A nanobody against a putative sterol carrier protein from Clostridia

The surface our binder covers is largely hydrophobic: side chains from helices, with a short stretch of strand and loop beside them. It belongs to a putative sterol carrier protein from Clostridia, and our sequence may be one domain of it. All the structures and binding effects here are inferred by computation, and none has been observed in an experiment.

The target: MFTLEETVEKLKENISAPPGMEATTATYQFILEGDGGGNYILKFQDGRGSIEQGTAENPDVTITMQVSDFIDLVSGKLNAITAFMTGKLTISGDFNLALKLQSLL

The starting nanobody: QVQLQESGGGLVQAGGSLRLSCAASGNVSSIVYTGWYRQAPGKEREFVAGILGSLTLYADSVKGRFTISRDNAKNTVYLQMNSLKPEDTAVYYCAAFATSDSRTYWGQGTQVTVSS

Computed backbone of the complex, before any changes:
């Protein structure tokens, strides 16, 4: 039921929320394919996160998936490890950062 | 940089068993995930089973009948297929993800045919 825009807005709310979160420093490049897709940058530093539309110059990890699968991932309907194993999510770069993706949403 | 070779396919009667092997060579130390996929005639390739570290995952259609396992000494991943059905007939492929170059490597496939 969610659009990509709605999904990104909900993600922005969660990224800025809990104090005392993990000390993860990382830049994720998302390449979202299909109708309504686009490129998004998800950055984490000092327990703070941000998401913006665009293409990072040197991301730590690049995640490619269909828009619909990304919406399911952020809404909790799709597990990141399951998505990887079934081919719905492809990874370039730091694999360990990709594994943390589910816990960072 | 990684080569995968499947073996163990063949013709078997419904209700029977087969064990597929996926032997890896080359830069095998960088492999973190190995999975089995299958493609029946006229259908898209589908996920069957995967192993990532100690974690295993199965497609619903094979859960309880198929078991994935790994022998690190032989750099080989196995798919034990029990209680085979005609709908399990497909070419079975193994795939491995290597962290050294962030690539997925595929074998050439092995045919499994289950007769009624």

Numbering is sequential along each chain, with no antibody scheme. At the start, the target's helical M85 is surrounded by the binder's Y33, F47, L52 and L57, and its backbone takes hydrogen bonds from Y33 and Y37. Target F95, also helical, meets binder V32, L52, F97 and T99. Binder S102 lies against target S92 and hydrogen bonds to the backbone of G93. Every substitution is in the binder, and each mutant is compared with the working design, the best one so far.

1. Our first mutant carries V28T, L52I and L57V; predicted target binding is enhanced. In CDR2, I52 keeps target M85 and F95 and trades I81 for L99, while the shorter V57 keeps M85 and releases T82. Position 28, in CDR1, has no stable contact either way. The β-branched side chains may fit better around M85, even though binder Y33 loses its hydrogen bond. This becomes the working design.

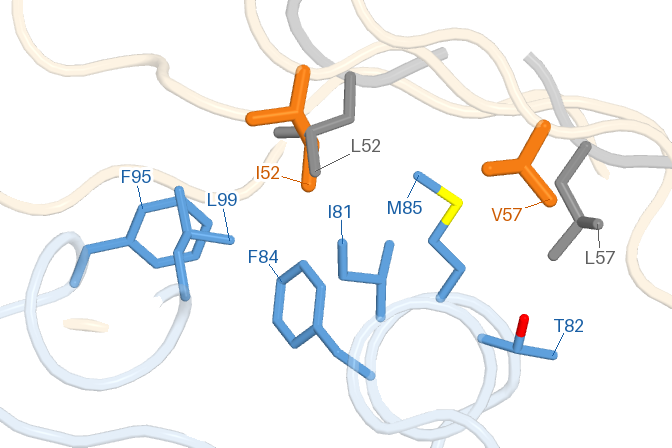
L52I and L57V near target M85, F95 and L99, with old side chains in gray, new ones in orange and target residues in blue. Dashes in these pictures mark polar contacts in a single prediction; the text follows the consensus of the predictions, so the two can differ.

2. S29F with T99H appears, in the model, to impair binding. In CDR3, T99 rests against target F95, whereas histidine only grazes F95 and G93. Position 29 stays off the target, so its new ring gains nothing there. Either substitution could be responsible, and we keep neither.

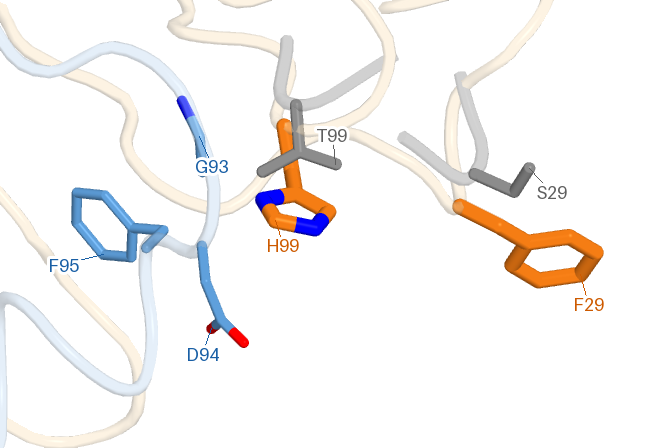
T99H and S29F, with target G93, D94 and F95.

3. G50L with L55M renders the binder far less sticky toward the target, by prediction. No reliable binding arrangement emerges. In the working design's CDR2, G50 just brushes target M85 and L55 touches I81. A leucine may crowd the space that glycine leaves for M85, though the flexible methionine could also contribute. We drop both.

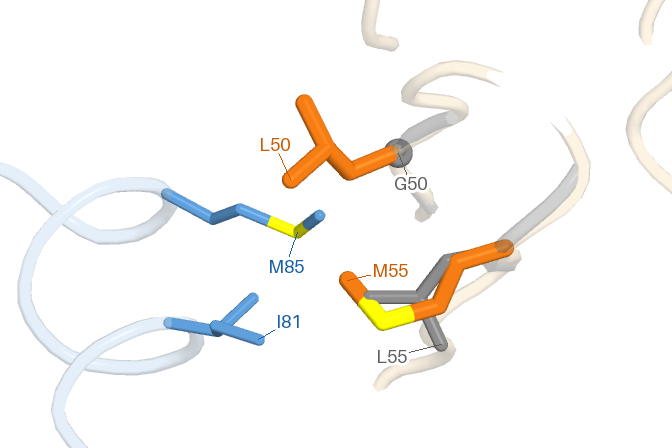
L55M and G50L laid onto the working design's pose, with target I81 and M85.

4. After I52L and V57L, the predicted affinity is lower. The leucines recover target I81 and T82, and binder L55 now reaches M85, but position 52 loses L99. Because T28 remains, this reversal shows that the I52 and V57 pair is preferred, without separating the two. Fit seems to matter more than added reach, and the pair stays.

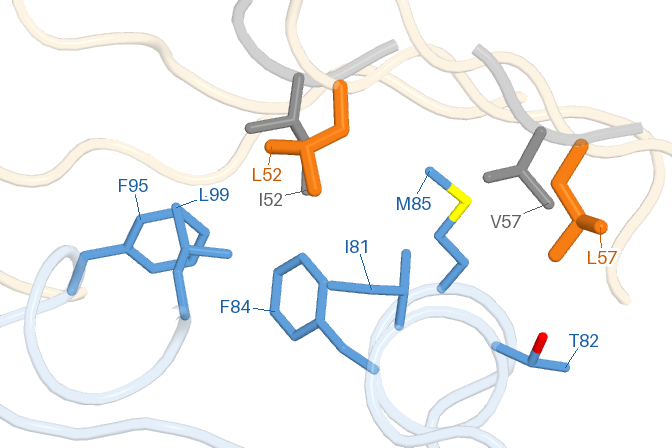
I52L and V57L among target I81, T82, M85, F95 and L99.

5. If we make Y33D and S102R, the binder is expected to bind much less strongly. The model cannot place it with confidence. Aspartate puts a charge where CDR1's tyrosine covered target F84 and M85, and arginine puts a long charged chain where serine fitted beside S92 and G93. Either could be costly, so both go.

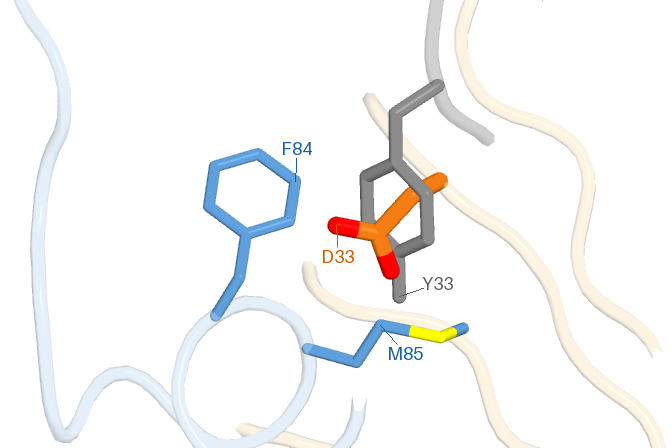
Y33D beside target F84 and M85.

6. Y33F with G50T renders the binder much less potent at binding, as modelled. Again there is no dependable complex. Phenylalanine retains the ring that met target F84 and M85, losing only the hydroxyl, while threonine adds bulk close to M85. Crowding at 50 is plausible, but the hydroxyl may matter too. Neither is kept.

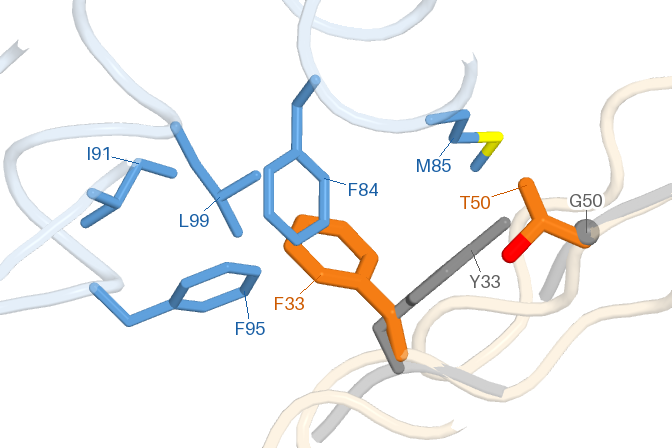
Y33F and G50T laid onto the working design's pose, with target F84, M85 and F95.

7. Next we have Y33I and I51Y; computed binding is greatly diminished. The binder finds no convincing position. Isoleucine cannot offer target F84 and M85 the flat face of tyrosine. Binder I51 only skims M85, so a large ring there might instead disturb CDR2 itself. The working design stands.

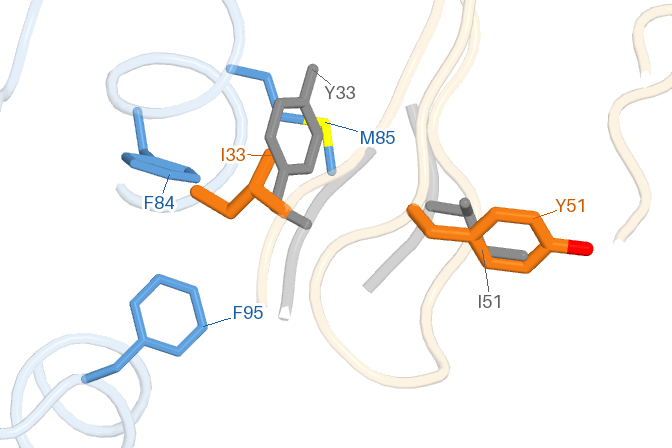
Y33I and I51Y laid onto the working design's pose, with target F84, M85 and F95.

8. Y33L with F97Y appears to impair modelled binding severely. Here the binder shifts on the target. L33 keeps target F84 and M85 and adds I81, but Y97, in CDR3, holds only F84, where phenylalanine also reached I91 and F95. Binder I52 loses M85 and F95, and V57 loses M85. A hydroxyl may be unwelcome in this hydrophobic cluster, though the change at 33 could equally drive the shift. We discard both.

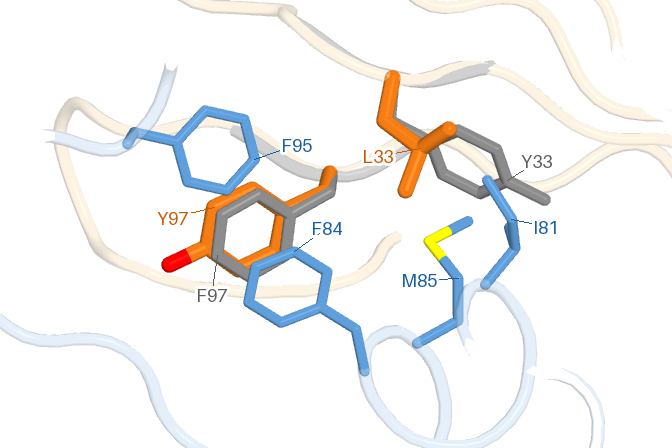
F97Y and Y33L, with the old binder laid onto the new pose, near target I81, F84, M85 and F95.

9. In the prediction, T99V with S102D makes the binder less sticky. Valine touches target F95 as threonine did. Aspartate stays against S92 and hydrogen bonds to it, but gives up the bond to the G93 backbone. That may be a poor exchange, though valine's part is untested. Neither carries forward.

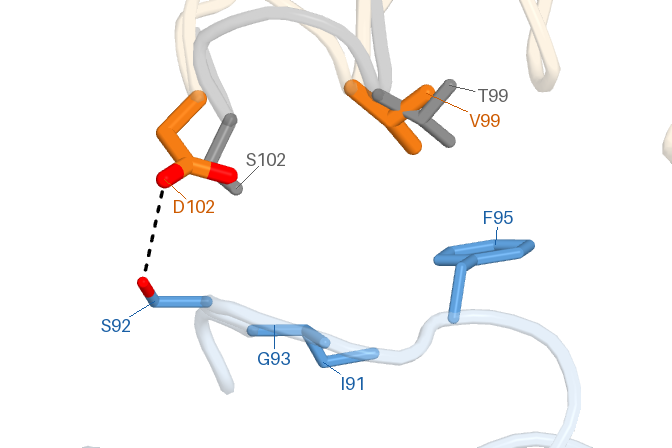
T99V and S102D, with target S92, G93 and F95.

10. After I52F, T99N and T104W, the computed affinity is lower. Yet the interface grows: F52 adds target I81 to M85, F95 and L99, N99 keeps F95 and hydrogen bonds to N96, and W104, in CDR3, reaches F84. These contacts do not explain the loss, and we set all three substitutions aside.

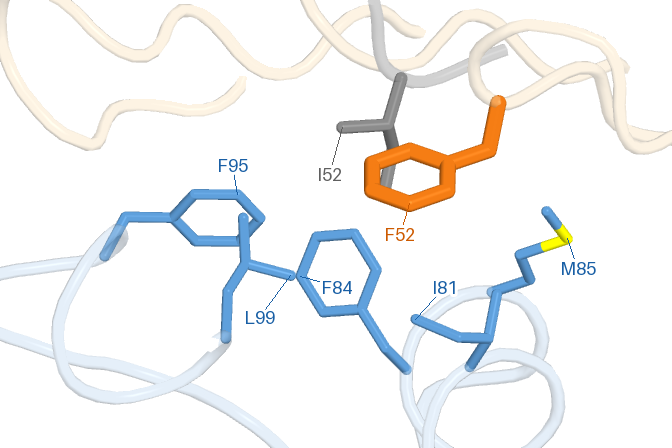
I52F among target I81, F84, M85, F95 and L99.

11. With L55M and F97T, we expect the binder to bind far less strongly. Its placement becomes uncertain. A small, polar threonine probably cannot fill the space F97 occupies among target F84, I91 and F95. Methionine also alters the side chain facing I81, so the cause may be shared. We keep L55 and F97.

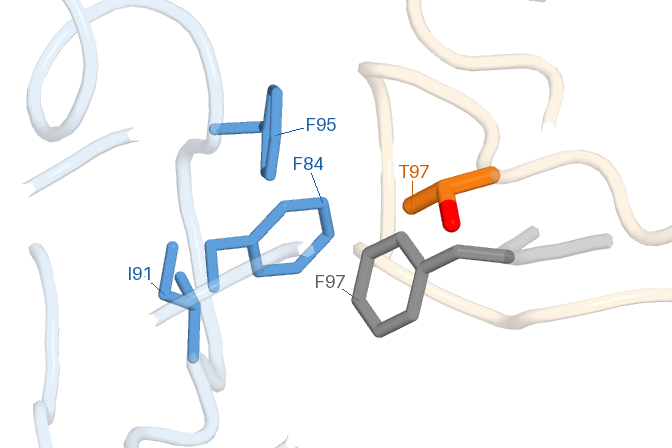
F97T beside target F84, I91 and F95.

12. Y33R with F97Y is predicted to leave the binder far less potent at binding. No trustworthy complex forms in the model. Both original rings touch target F84, and these substitutions bring a charge and a hydroxyl toward that nonpolar surface, where burying them is likely expensive. Both are dropped.

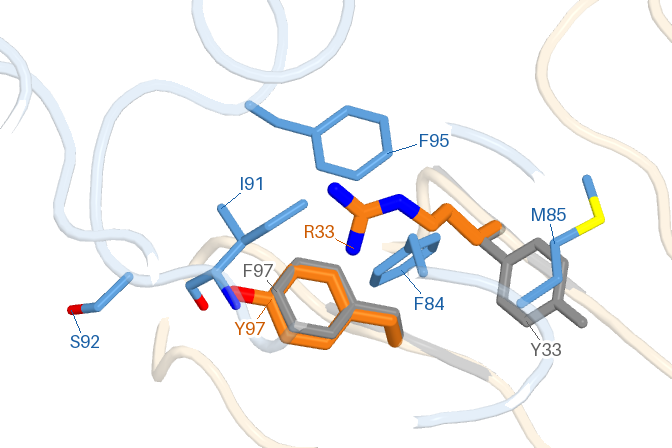
Y33R and F97Y laid onto the working design's pose, with target F84, M85, I91 and F95.

13. Now we make A98G and T104F; predicted binding is enhanced. T104 had no lasting contact, whereas phenylalanine settles against target F84. Position 98 stays off the target, though glycine may let CDR3 adjust. The new aromatic contact is an attractive explanation, but tryptophan also reached F84 in mutant 10, so that contact guarantees nothing. This is our new working design.

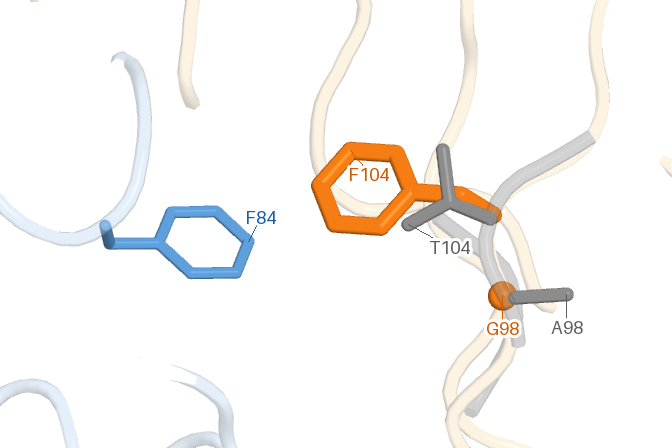
T104F and A98G, with target F84.

14. T99H with S100T appears to improve binding in the model. Histidine loosens the contact with target F95, only brushing it and G93, and position 100 has no stable contact before or after. The contacts offer no explanation. T99H also appeared in mutant 2, which lost ground, so its companion substitution or the altered CDR3 may make the difference. Both join the working design.

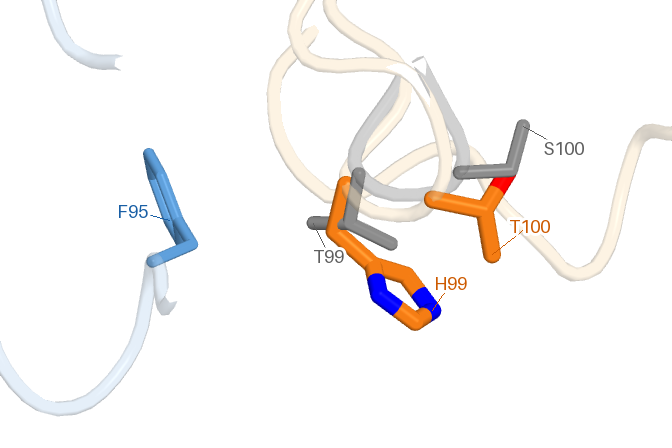
T99H and S100T, with target F95.

15. I52F with F104T makes the modelled binder far less sticky. It no longer docks convincingly. Threonine removes the ring that met target F84, and phenylalanine enlarges a side chain that by now fits among F84, M85, F95 and L99. Both mutants containing F52 fare worse, which suggests a poor fit without isolating it. We retain I52 and F104.

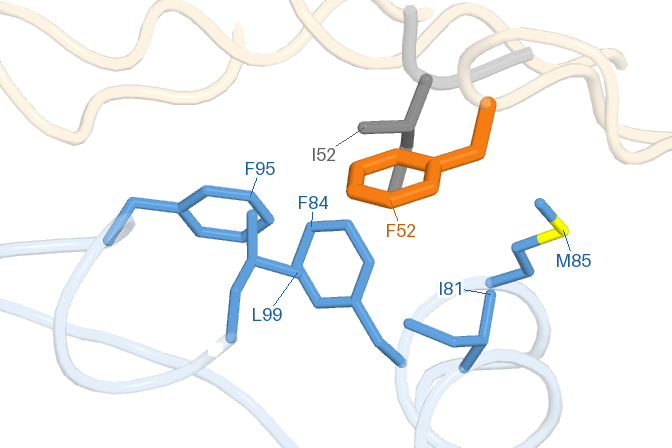
I52F with target I81, F84, M85, F95 and L99.

16. After Y33L and F97L, the predicted affinity is much lower. The model settles on no credible arrangement. Leucines preserve hydrophobic character, but remove the rings that together covered target F84, M85, I91 and F95. Size and flat shape therefore seem to count as well. Neither substitution is kept.

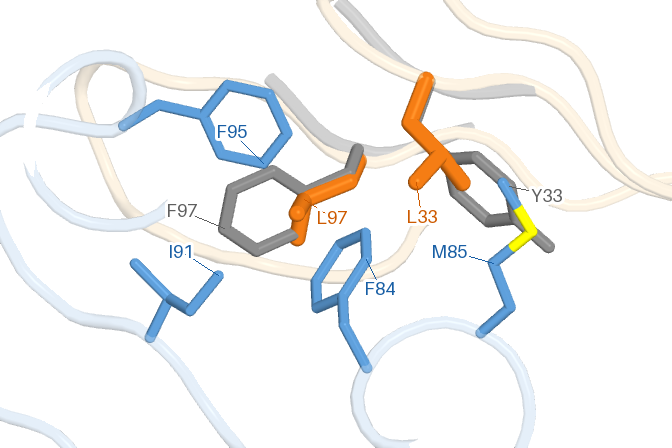
F97L and Y33L laid onto the working design's pose, with target F84, M85, I91 and F95.

17. Given V32L and Y33M, the binder is expected to bind much less strongly. Its position on the target is unresolved. Leucine lengthens the CDR1 side chain touching target F95, and methionine replaces a rigid ring against F84 and M85 with a flexible chain. Either might spoil a close fit, and the working design stays.

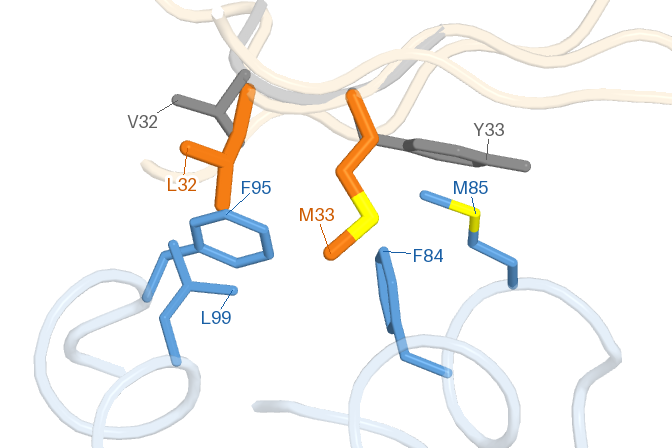
Y33M and V32L laid onto the working design's pose, with target F84, M85 and F95.

18. V32T with L55V renders the binder far less potent at binding, by computation. T32 still touches target F95, but with a hydroxyl in place of a methyl group, and the shorter V55 no longer reaches I81. Both changes plausibly weaken hydrophobic packing, and we take neither.

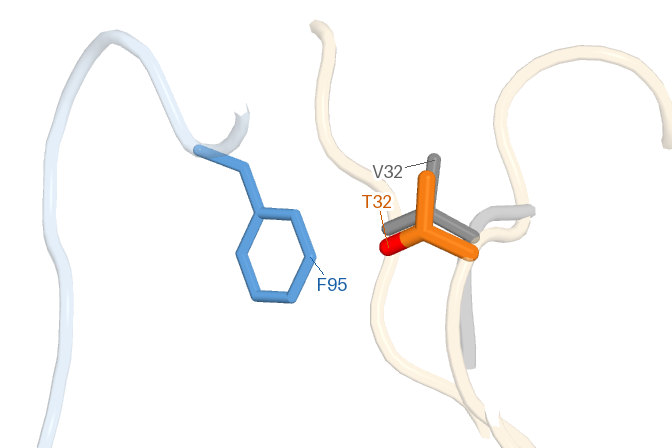
V32T beside target F95.

The best design overall is mutant 14, which carries V28T, L52I, L57V, A98G, T99H, S100T and T104F. It is predicted to bind far better than the start, with a confidently modelled interface.

Its sequence: QVQLQESGGGLVQAGGSLRLSCAASGNTSSIVYTGWYRQAPGKEREFVAGIIGSLTVYADSVKGRFTISRDNAKNTVYLQMNSLKPEDTAVYYCAAFGHTDSRFYWGQGTQVTVSS

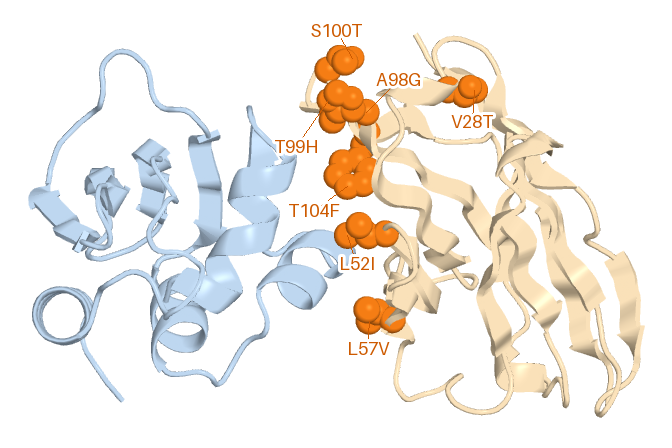
The whole final complex, with the target pale blue, the binder pale orange and side chains that differ from the start as orange spheres.

So what does this target want? The predictions favor closely fitted hydrophobic cover for its F84, M85 and F95. On the binder, that means aromatic rings at Y33, F97 and F104, all meeting target F84, and compact branched side chains at I52 and V57, both meeting M85. Binder V32 covers F95, L55 reaches I81, and framework F47 lies against M85 and T86. Binder Y37 and S102 supply hydrogen bonds to the target backbone at M85 and G93.

The predictions disfavor replacing Y33 or F97, enlarging G50, putting a ring at 52, changing V32 or L55, and placing a charge at 102. Each of those substitutions came with others, so these cautions are inferences. Above all, the predictions favor preserving the fit of the hydrophobic core, since extra contacts alone do not reliably improve a design.